The target was a bacterial protein annotated as a putative Se/S carrier protein-like domain-containing protein, possibly represented here by a single domain. The site spanned one helix and its neighbouring loops and strands, and the binder was an antibody Fv. All structures and outcomes were computed, and none came from a binding experiment.

Target sequence: MHGLGKRVIMRGWTLRLGWWLVIDEGDCVAIFHSIHRVMKAEKVLKDQHLDVLLVPVPRSLSADCGMVVRYPRQIQTDVLRTLAEAKIDVIEVWLRQDGKYLRQI

Starting design: VH: EVQLVQSGAEVKKPGSSVKVSCKASGYDFTFYQLHWVRQAPGQGLEWIGEIIPSLDVAKYNQKFKDRATLTVDKSTSTAYMELSSLRSEDTAVYYCARFGFGSSRDNEAVWGQGTLVTVSS VL: DIQMTQSPSSVSASVGDRVTITCKASQSVKDNLAWYQQKPGKSPKLLIYKASTLQSGVPSRFSDSGSGTDFTLTISSLQPEDFATYFCQQTFLIPITFGGGTKVEIK

A model of the two together, with the target as the first chain:
């Protein structure tokens, strides 16, 4: 298990350990050229109410910045379309499957 | 009205290749994943792969990775599936499809009419 | 790969009968399950997606229950146009996989 923290934070507060464990089976992570691009990507995607989260890059992957965008693979069409409309290039996309990261883009 | 219209049936010899076309209309072809699925006579459905037209990026079921090639022509809104080194067990109806579910904007699933590919000596 | 096991493989029923079809995934697919209807010589038609959401234009006699690994399609009162083969589909992980199908036949 990789990412931020390893504990669950309960109640009306966000599950803090859950945030750190948010890269789960069936999730994609998108890698961008810079922290500037990652933050812009997260903003435009959240403005479209897409289920995305800005998370630290997993140790088994590398990125020019230390942050990536995580989303469930099922919304990938909406994510990629929104990024294309905003003219934000994605470098790589990886799928979390069977405890590994499988390159998708 | 979203439509996927496929090329006609084909009869092929073992060892040859087939290229099935799928012309999309009624939506912006470039932004939606297009899937390829086949169904052998009397059998279930088998996913071959998917392609993202705007990126020209394809992903394959590992079973087909070495023989299948998915491509698009954005200028004609047409997707292609090529299967090489055909065997008799590749005899099937081949479908292109836009699944639709999982998309917050459009939830319409659309399937092509299917293309029968028969592989026999 | 996630195996989707469908049962029964066929069912004989009369108009008005309640028909249930089960689909079991070899691991959790959460709610990423769809049901299709397919008639001979035709492409599949989506009935239900996200395990419980009825596709537009599909009659309310079709419903789904379940989540995770065990799913059930129910036709509450079978109509003449419902004699077909039904497939489940998971879209959680690649490769996308389908159940083997259940043929609903006239008794």
């Amino acid at each position: 298990m990789h990412g931020l923290g390893k504990r669950v934070i309960m109640r009306g507060w966000t599950l803090r350990l859950g945030w750190w464990l948010v890269i789960d089976e069936g999730d994609c992570v998108a890698i961008f050229h810079s922290i500037h691009r990652v933050m812009k990507a997260e903003k435009v995607l959240k403005d479209q109410h897409l289920d995305v989260l800005l998370v630290p890059v997993p140790r088994s992957l590398s990125a020019d910045c230390g942050m990536v965008v995580r989303y469930p693979r099922q919304i990938q069409t909406d994510v990629l379309r929104t990024l294309a409309e905003a003219k934000i290039d994605v470098i790589e996309v990886w799928l979390r499957q069977d405890g590994k990261y499988l390159r998708q883009i | 009205e979203v439509q996927l219209v496929q090329s006609g049936a084909e009869v092929k010899k073992p060892g040859s290749s087939v290229k099935v076309s799928c012309k999309a209309s009624g939506y912006d072809f470039t932004f939606y994943q297009l899937h390829w699925v086949r169904q052998a006579p009397g059998q279930g459905l088998e996913w071959i792969g998917e392609i993202i037209p705007s990126l020209d990026v394809a992903k394959y079921n590992q079973k087909f990775k070495d023989r299948a090639t998915l491509t698009v022509d954005k200028s004609t809104s047409t997707a292609y599936m090529e299967l090489s080194s055909l065997r008799s067990e590749d005899t099937a109806v081949y479908y292109c499809a836009r699944f639709g579910f999982g998309s917050s904007r459009d939830n319409e699933a659309v399937w092509g009419q299917g293309t029968l590919v028969t592989v026999s000596s | 790969d996630i195996q989707m096991t469908q049962s029964p493989s066929s069912v004989s029923a009369s108009v008005g009968d309640r028909v249930t079809i089960t689909c079991k995934a070899s691991q959790s697919v959460k709610d990423n399950l769809a049901w299709y209807q397919q008639k001979p010589g035709k492409s599949p038609k989506l009935l239900i997606y996200k395990a419980s959401t009825l596709q537009s234009g599909v009659p309310s006699r079709f419903s789904d229950s379940g989540s995770g690994t065990d799913f059930t399609l129910t036709i509450s009162s079978l109509q003449p146009e419902d004699f077909a083969t039904y497939f489940c589909q998971q879209t959680f992980l690649i490769p996308i996989t389908f159940g083997g199908g259940t043929k609903v036949e006239i008794k």

Numbering ran sequentially along each chain, without an antibody scheme. Each mutant was compared with the parent sequence, meaning the best design up to that point.

## Mutant 1: light-chain 93

Swapping light-chain Leu93 to Asn was predicted to be very harmful. Leucine had rested against target Gln97. The mutant could not be placed reliably on the target, so loss of nonpolar packing was only a possible explanation.

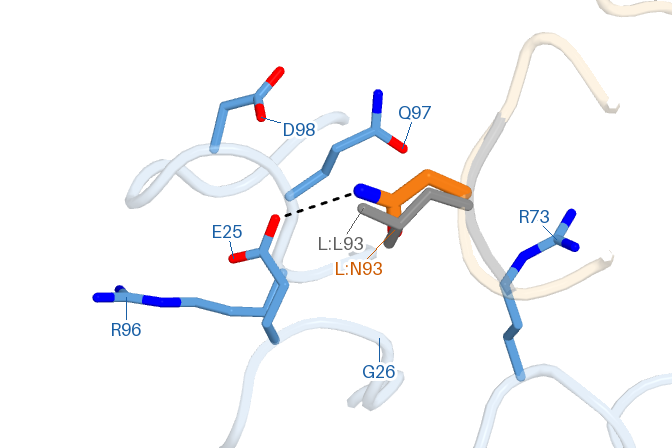
Light-chain Leu93 to Asn, with the old side chain gray, the new one orange, and target residues including Glu25 and Gln97 blue. Throughout, dashed lines are the polar contacts of just the one model drawn; the text follows the consensus of the predictions, so the two can differ.

## Mutant 2: heavy-chain 59

Heavy-chain Lys59 to Tyr left predicted affinity about level and was not kept. Tyrosine preserved the packing against target Gln104, hydrogen-bonded to it, and engaged target Arg103 through packing and a backbone hydrogen bond. These extra contacts brought no evident benefit.

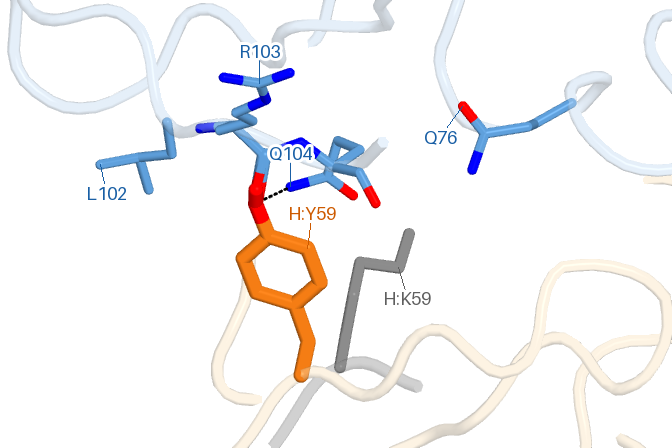
Heavy-chain Lys59 to Tyr beside target Arg103 and Gln104.

## Mutant 3: heavy-chain 33

Heavy-chain Gln33 to Glu was predicted to strengthen binding and entered the parent sequence. Its hydrogen bond moved from target Thr77 to Gln76, while heavy-chain Arg105 lost a salt bridge to target Glu85. That exchange did not readily explain the gain.

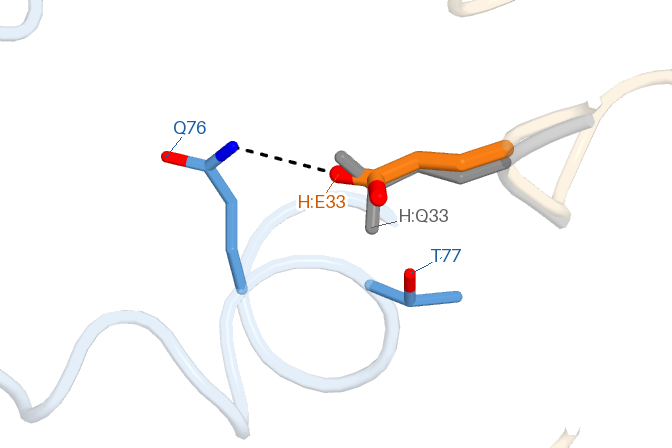
Heavy-chain Gln33 to Glu near target Gln76 and Thr77.

## Mutant 4: heavy-chain 59 and 104

With heavy-chain Lys59 to Arg and Ser104 to Asn, predicted affinity was lower, and both were discarded. Arginine hydrogen-bonded to the backbone of target Arg103 instead of to Gln104. Asparagine lost serine's hydrogen bonds to target Asp78, and heavy-chain Glu33 lost its bond to target Gln76. These losses plausibly mattered, but neither swap could be blamed alone.

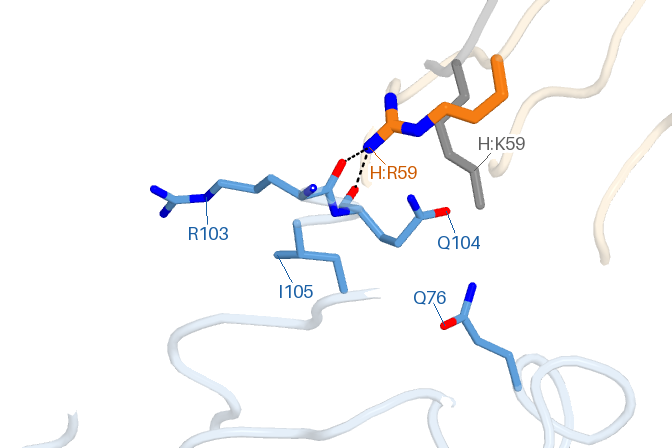
Heavy-chain Lys59 to Arg with target Arg103 and Gln104.

## Mutant 5: heavy-chain 55 and 59

Together, heavy-chain Leu55 to Phe and Lys59 to His were predicted to strengthen binding greatly, and both joined the parent sequence. Leucine had reached only target Ile105, whereas the larger ring covered a hydrophobic patch of Leu80, Val90 and Ile105. Histidine hydrogen-bonded to the backbone of target Gln104 and removed a positive charge near target Arg73. Better burial and less repulsion may both have contributed.

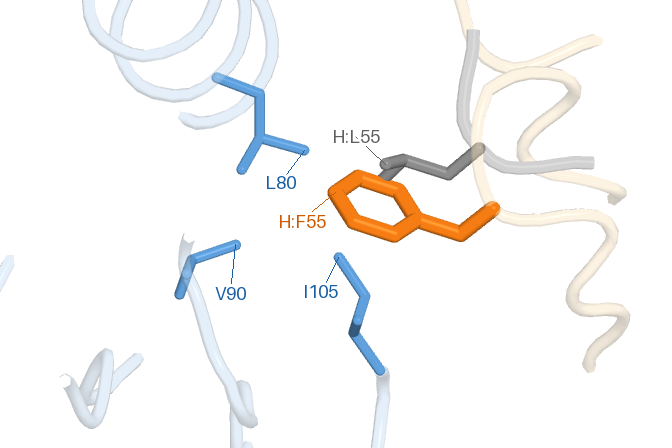
Heavy-chain Leu55 to Phe with target Leu80, Val90 and Ile105.

## Mutant 6: light-chain 93

Light-chain Leu93 to Arg gave much lower predicted affinity and was rejected. Arginine still lay against target Gln97 and added a salt bridge to Asp98, so the contacts did not account for the drop. Taken with the asparagine result, it suggested a preference for a nonpolar side chain.

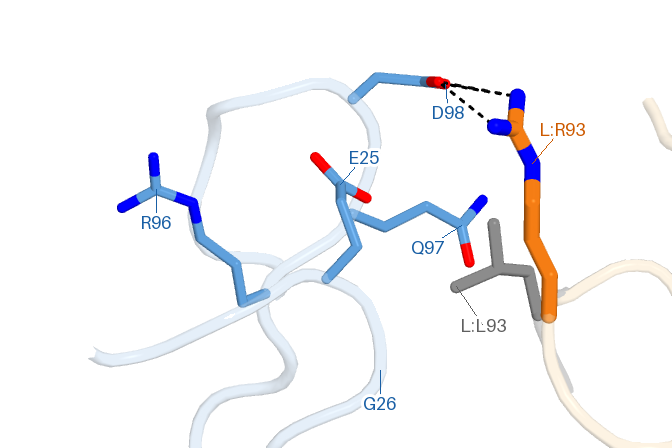
Light-chain Leu93 to Arg near target Gln97 and Asp98.

## Mutant 7: heavy-chain 59 and light-chain 93

Combining heavy-chain His59 to Lys with light-chain Leu93 to Arg was predicted to weaken binding sharply. Lysine traded the contacts with target Gln104 for a bond to the Arg103 backbone, and arginine formed salt bridges with target Glu25 and Asp98. Charged groups pay to shed water at an interface, and these bridges may not have repaid that cost.

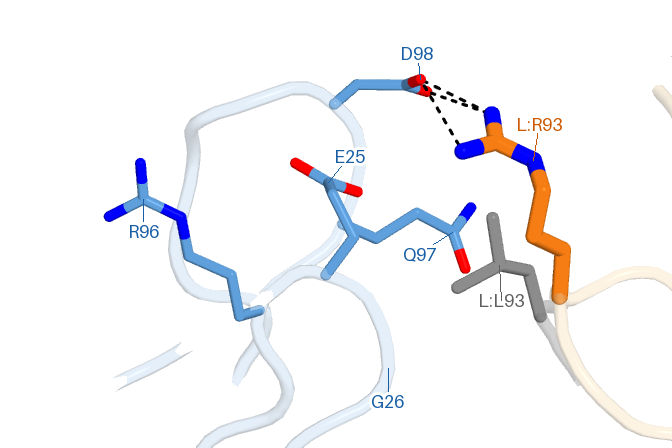
Light-chain Leu93 to Arg among target Glu25, Gln97 and Asp98.

## Mutant 8: heavy-chain 50 and 102

Heavy-chain Glu50 to Tyr with Gly102 to Ser was predicted to be harmless, and the parent sequence stayed. Tyrosine replaced a salt bridge to target Arg73 with a hydrogen bond to Gln104, perhaps an even trade. Serine, like glycine, only grazed target Gln74, Ile75 and Asp78.

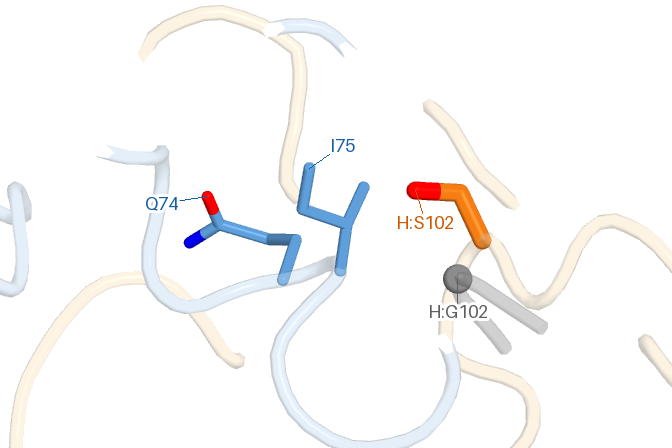
Heavy-chain Gly102 to Ser beside target Gln74 and Ile75.

## Mutant 9: heavy-chain 101

Predicted affinity hardly moved with heavy-chain Phe101 to Trp, which was set aside. The larger ring turned a glancing contact with target Gln74 into packing. Possibly offsetting this, light-chain Asn32 lost its hydrogen bond to that residue, and heavy-chain Ser104 lost one to target Asp78.

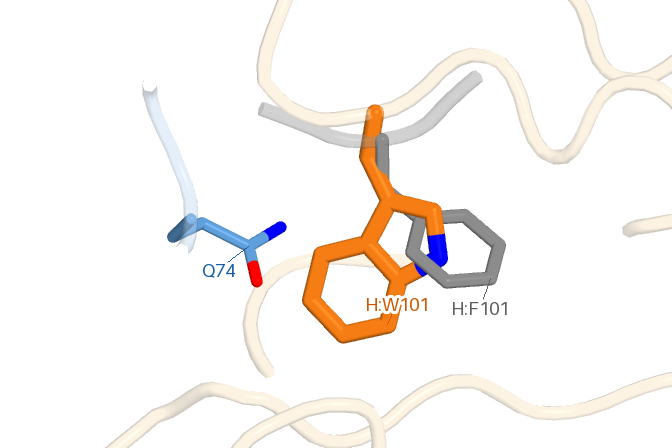
Heavy-chain Phe101 to Trp next to target Gln74.

## Mutant 10: light-chain 50

Light-chain Lys50 to Thr was predicted to be neutral and was not adopted. Lysine had leaned on target Gln74, while the shorter threonine made no lasting contact. Light-chain Asn32 gained packing on the same glutamine, which may have compensated.

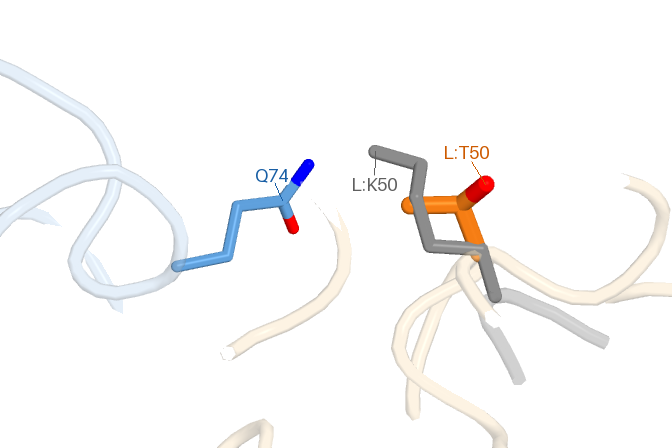
Light-chain Lys50 to Thr with target Gln74.

## Mutant 11: heavy-chain 31 and 33

Heavy-chain Phe31 to Ser plus Glu33 to Leu made little predicted difference, and neither was retained. Serine kept contact with target Arg81 but not Ala84, and leucine could not hydrogen-bond to target Gln76. Neither lost contact appeared essential.

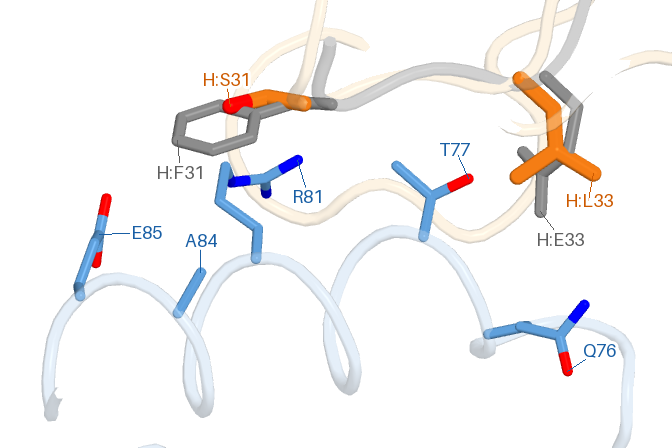
Heavy-chain Phe31 to Ser and Glu33 to Leu near target Gln76, Arg81 and Ala84.

## Mutant 12: light-chain 94 and 96

Light-chain Ile94 to Leu and Ile96 to Asp were jointly predicted to be harmless, leaving the parent sequence in place. Leucine kept the packing on target Leu95 and the backbone hydrogen bond to Gln97. Aspartate gained a salt bridge to target Arg73, but heavy-chain Ser103 lost a hydrogen bond to target Asp78, perhaps cancelling any benefit.

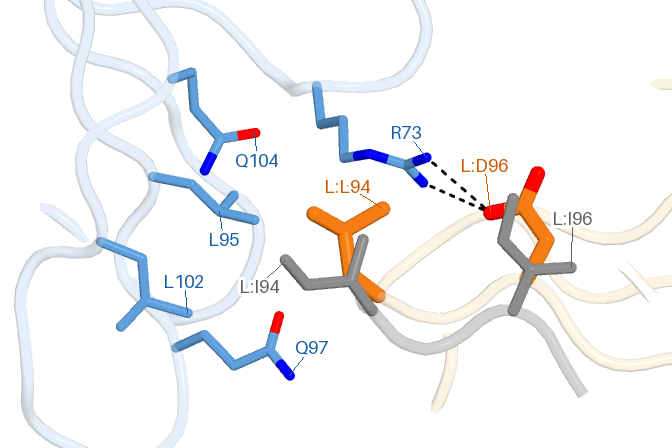
Light-chain Ile94 to Leu and Ile96 to Asp with target Arg73, Leu95 and Gln97.

## Mutant 13: heavy-chain 100

Predicted affinity was higher with heavy-chain Gly100 to Lys, which was carried forward. Glycine had made no stable contact. Lysine lay along target Thr77 and formed a salt bridge with Asp78, although it also approached the positive Arg81. Heavy-chain Tyr32 and Ser104 gained hydrogen bonds to that arginine, and the new interactions probably outweighed the repulsion.

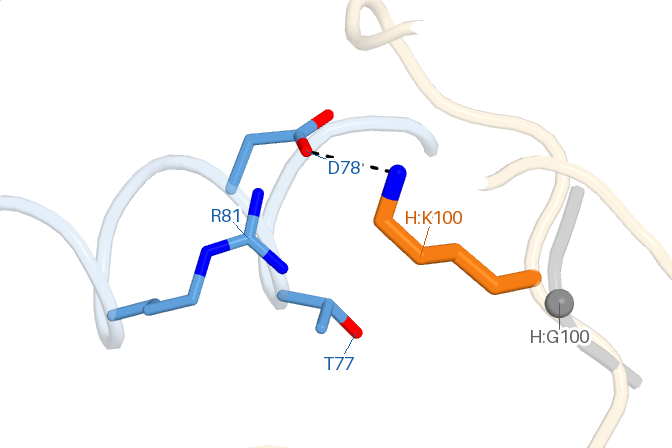
Heavy-chain Gly100 to Lys beside target Thr77, Asp78 and Arg81.

## Mutant 14: heavy-chain 102

Heavy-chain Gly102 to His was predicted to be harmful and was dropped. Histidine pressed against target Gln74, but heavy-chain Glu50, Lys100 and Ser103 lost contacts with target Arg73, Thr77 and Asp78, respectively. Since serine had been tolerated in a paired swap, the ring's bulk may have disturbed the loop.

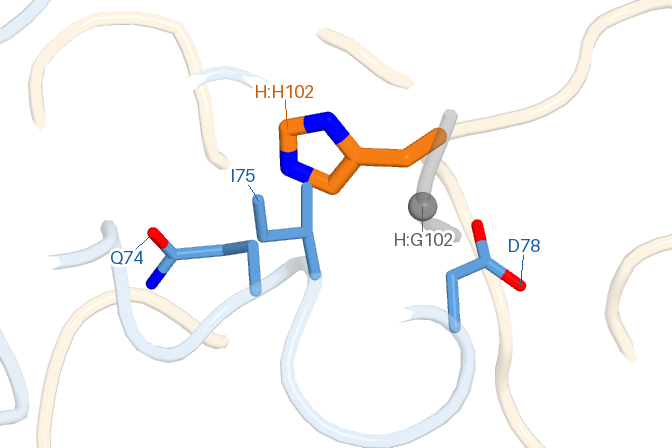
Heavy-chain Gly102 to His near target Gln74, Ile75 and Asp78.

## Mutant 15: heavy-chain 55

Heavy-chain Phe55 to His left predicted binding much the same, so phenylalanine stayed. Histidine held target Ile105 but lost Leu80 and Val90. Covering the whole patch therefore seemed unnecessary, a caution against crediting the gain in mutant 5 to that packing.

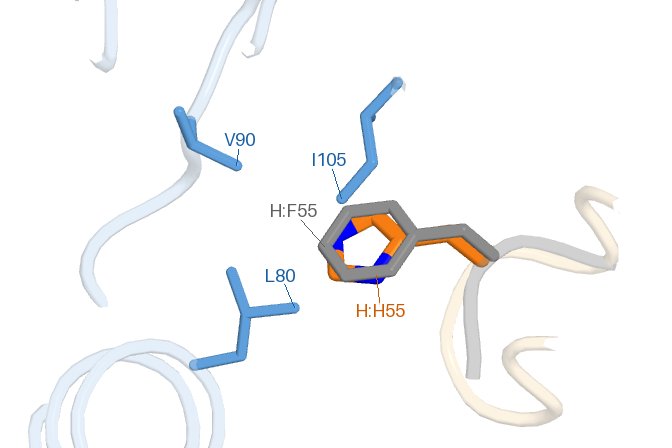
Heavy-chain Phe55 to His with target Leu80, Val90 and Ile105.

## Mutant 16: heavy-chain 33

The swap of heavy-chain Glu33 to Ser was predicted to be harmless but was not kept. The hydrogen bond to target Gln76 disappeared with nothing steady in its place. With leucine also tolerated, the earlier gain may have owed more to removing glutamine than to adding glutamate.

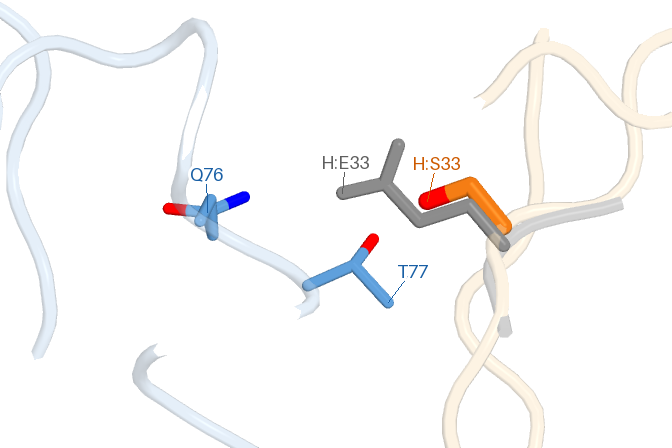
Heavy-chain Glu33 to Ser near target Gln76 and Thr77.

## Mutant 17: light-chain 27

Light-chain Gln27 to Arg was predicted to have little effect, and the parent sequence stood. Glutamine had only brushed target Glu25, whereas arginine formed a salt bridge with target Asp98. Water may have screened this pair, leaving little net benefit.

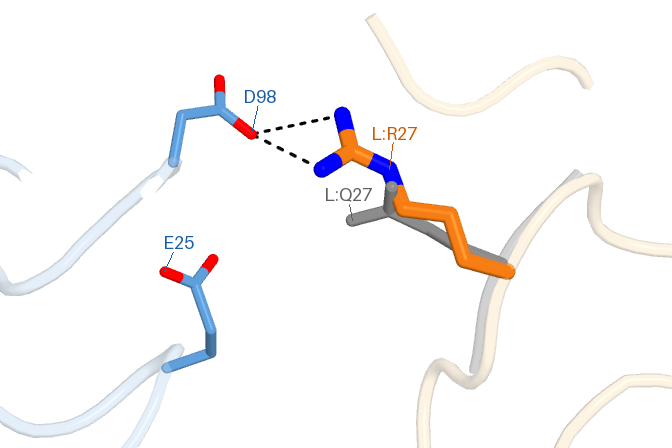
Light-chain Gln27 to Arg with target Glu25 and Asp98.

## The resulting design

The best design carried heavy-chain Gln33 to Glu, Leu55 to Phe, Lys59 to His and Gly100 to Lys, with the light chain unchanged. Its predicted affinity was much higher than at the start, and its interface was modelled with confidence.

Final design: VH: EVQLVQSGAEVKKPGSSVKVSCKASGYDFTFYELHWVRQAPGQGLEWIGEIIPSFDVAHYNQKFKDRATLTVDKSTSTAYMELSSLRSEDTAVYYCARFKFGSSRDNEAVWGQGTLVTVSS VL: DIQMTQSPSSVSASVGDRVTITCKASQSVKDNLAWYQQKPGKSPKLLIYKASTLQSGVPSRFSDSGSGTDFTLTISSLQPEDFATYFCQQTFLIPITFGGGTKVEIK

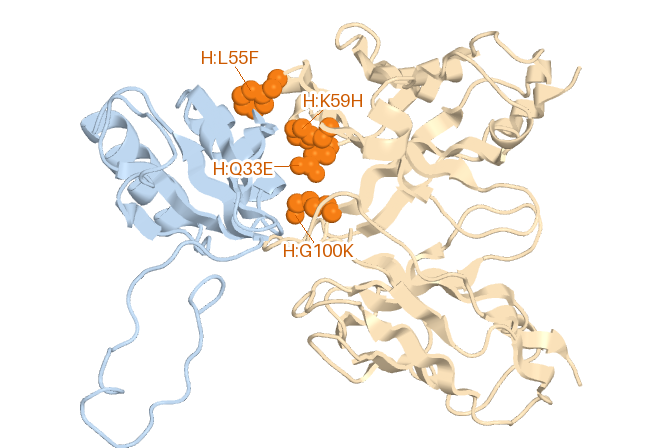
The final complex, with the target pale blue, the binder pale orange and the changed side chains as orange spheres.

## What the predictions favored

At the target helix, the predictions favored lysine at heavy-chain 100 opposite target Asp78, with heavy-chain Ser103 and Ser104 supplying hydrogen bonds nearby. Toward target Gln104 and Ile105, they favored an aromatic ring at heavy-chain 55 together with histidine at heavy-chain 59. Against target Leu95 and Gln97, they favored leucine at light-chain 93 and accepted isoleucine or leucine at light-chain 94. Heavy-chain 33 did better as glutamate than glutamine, but did not appear to need a charge.

The choices to avoid were asparagine or arginine at light-chain 93, bulk at heavy-chain 102, and the pairing of heavy-chain Arg59 with Asn104. Extra salt bridges to target Glu25 or Asp98 never came with higher predicted affinity.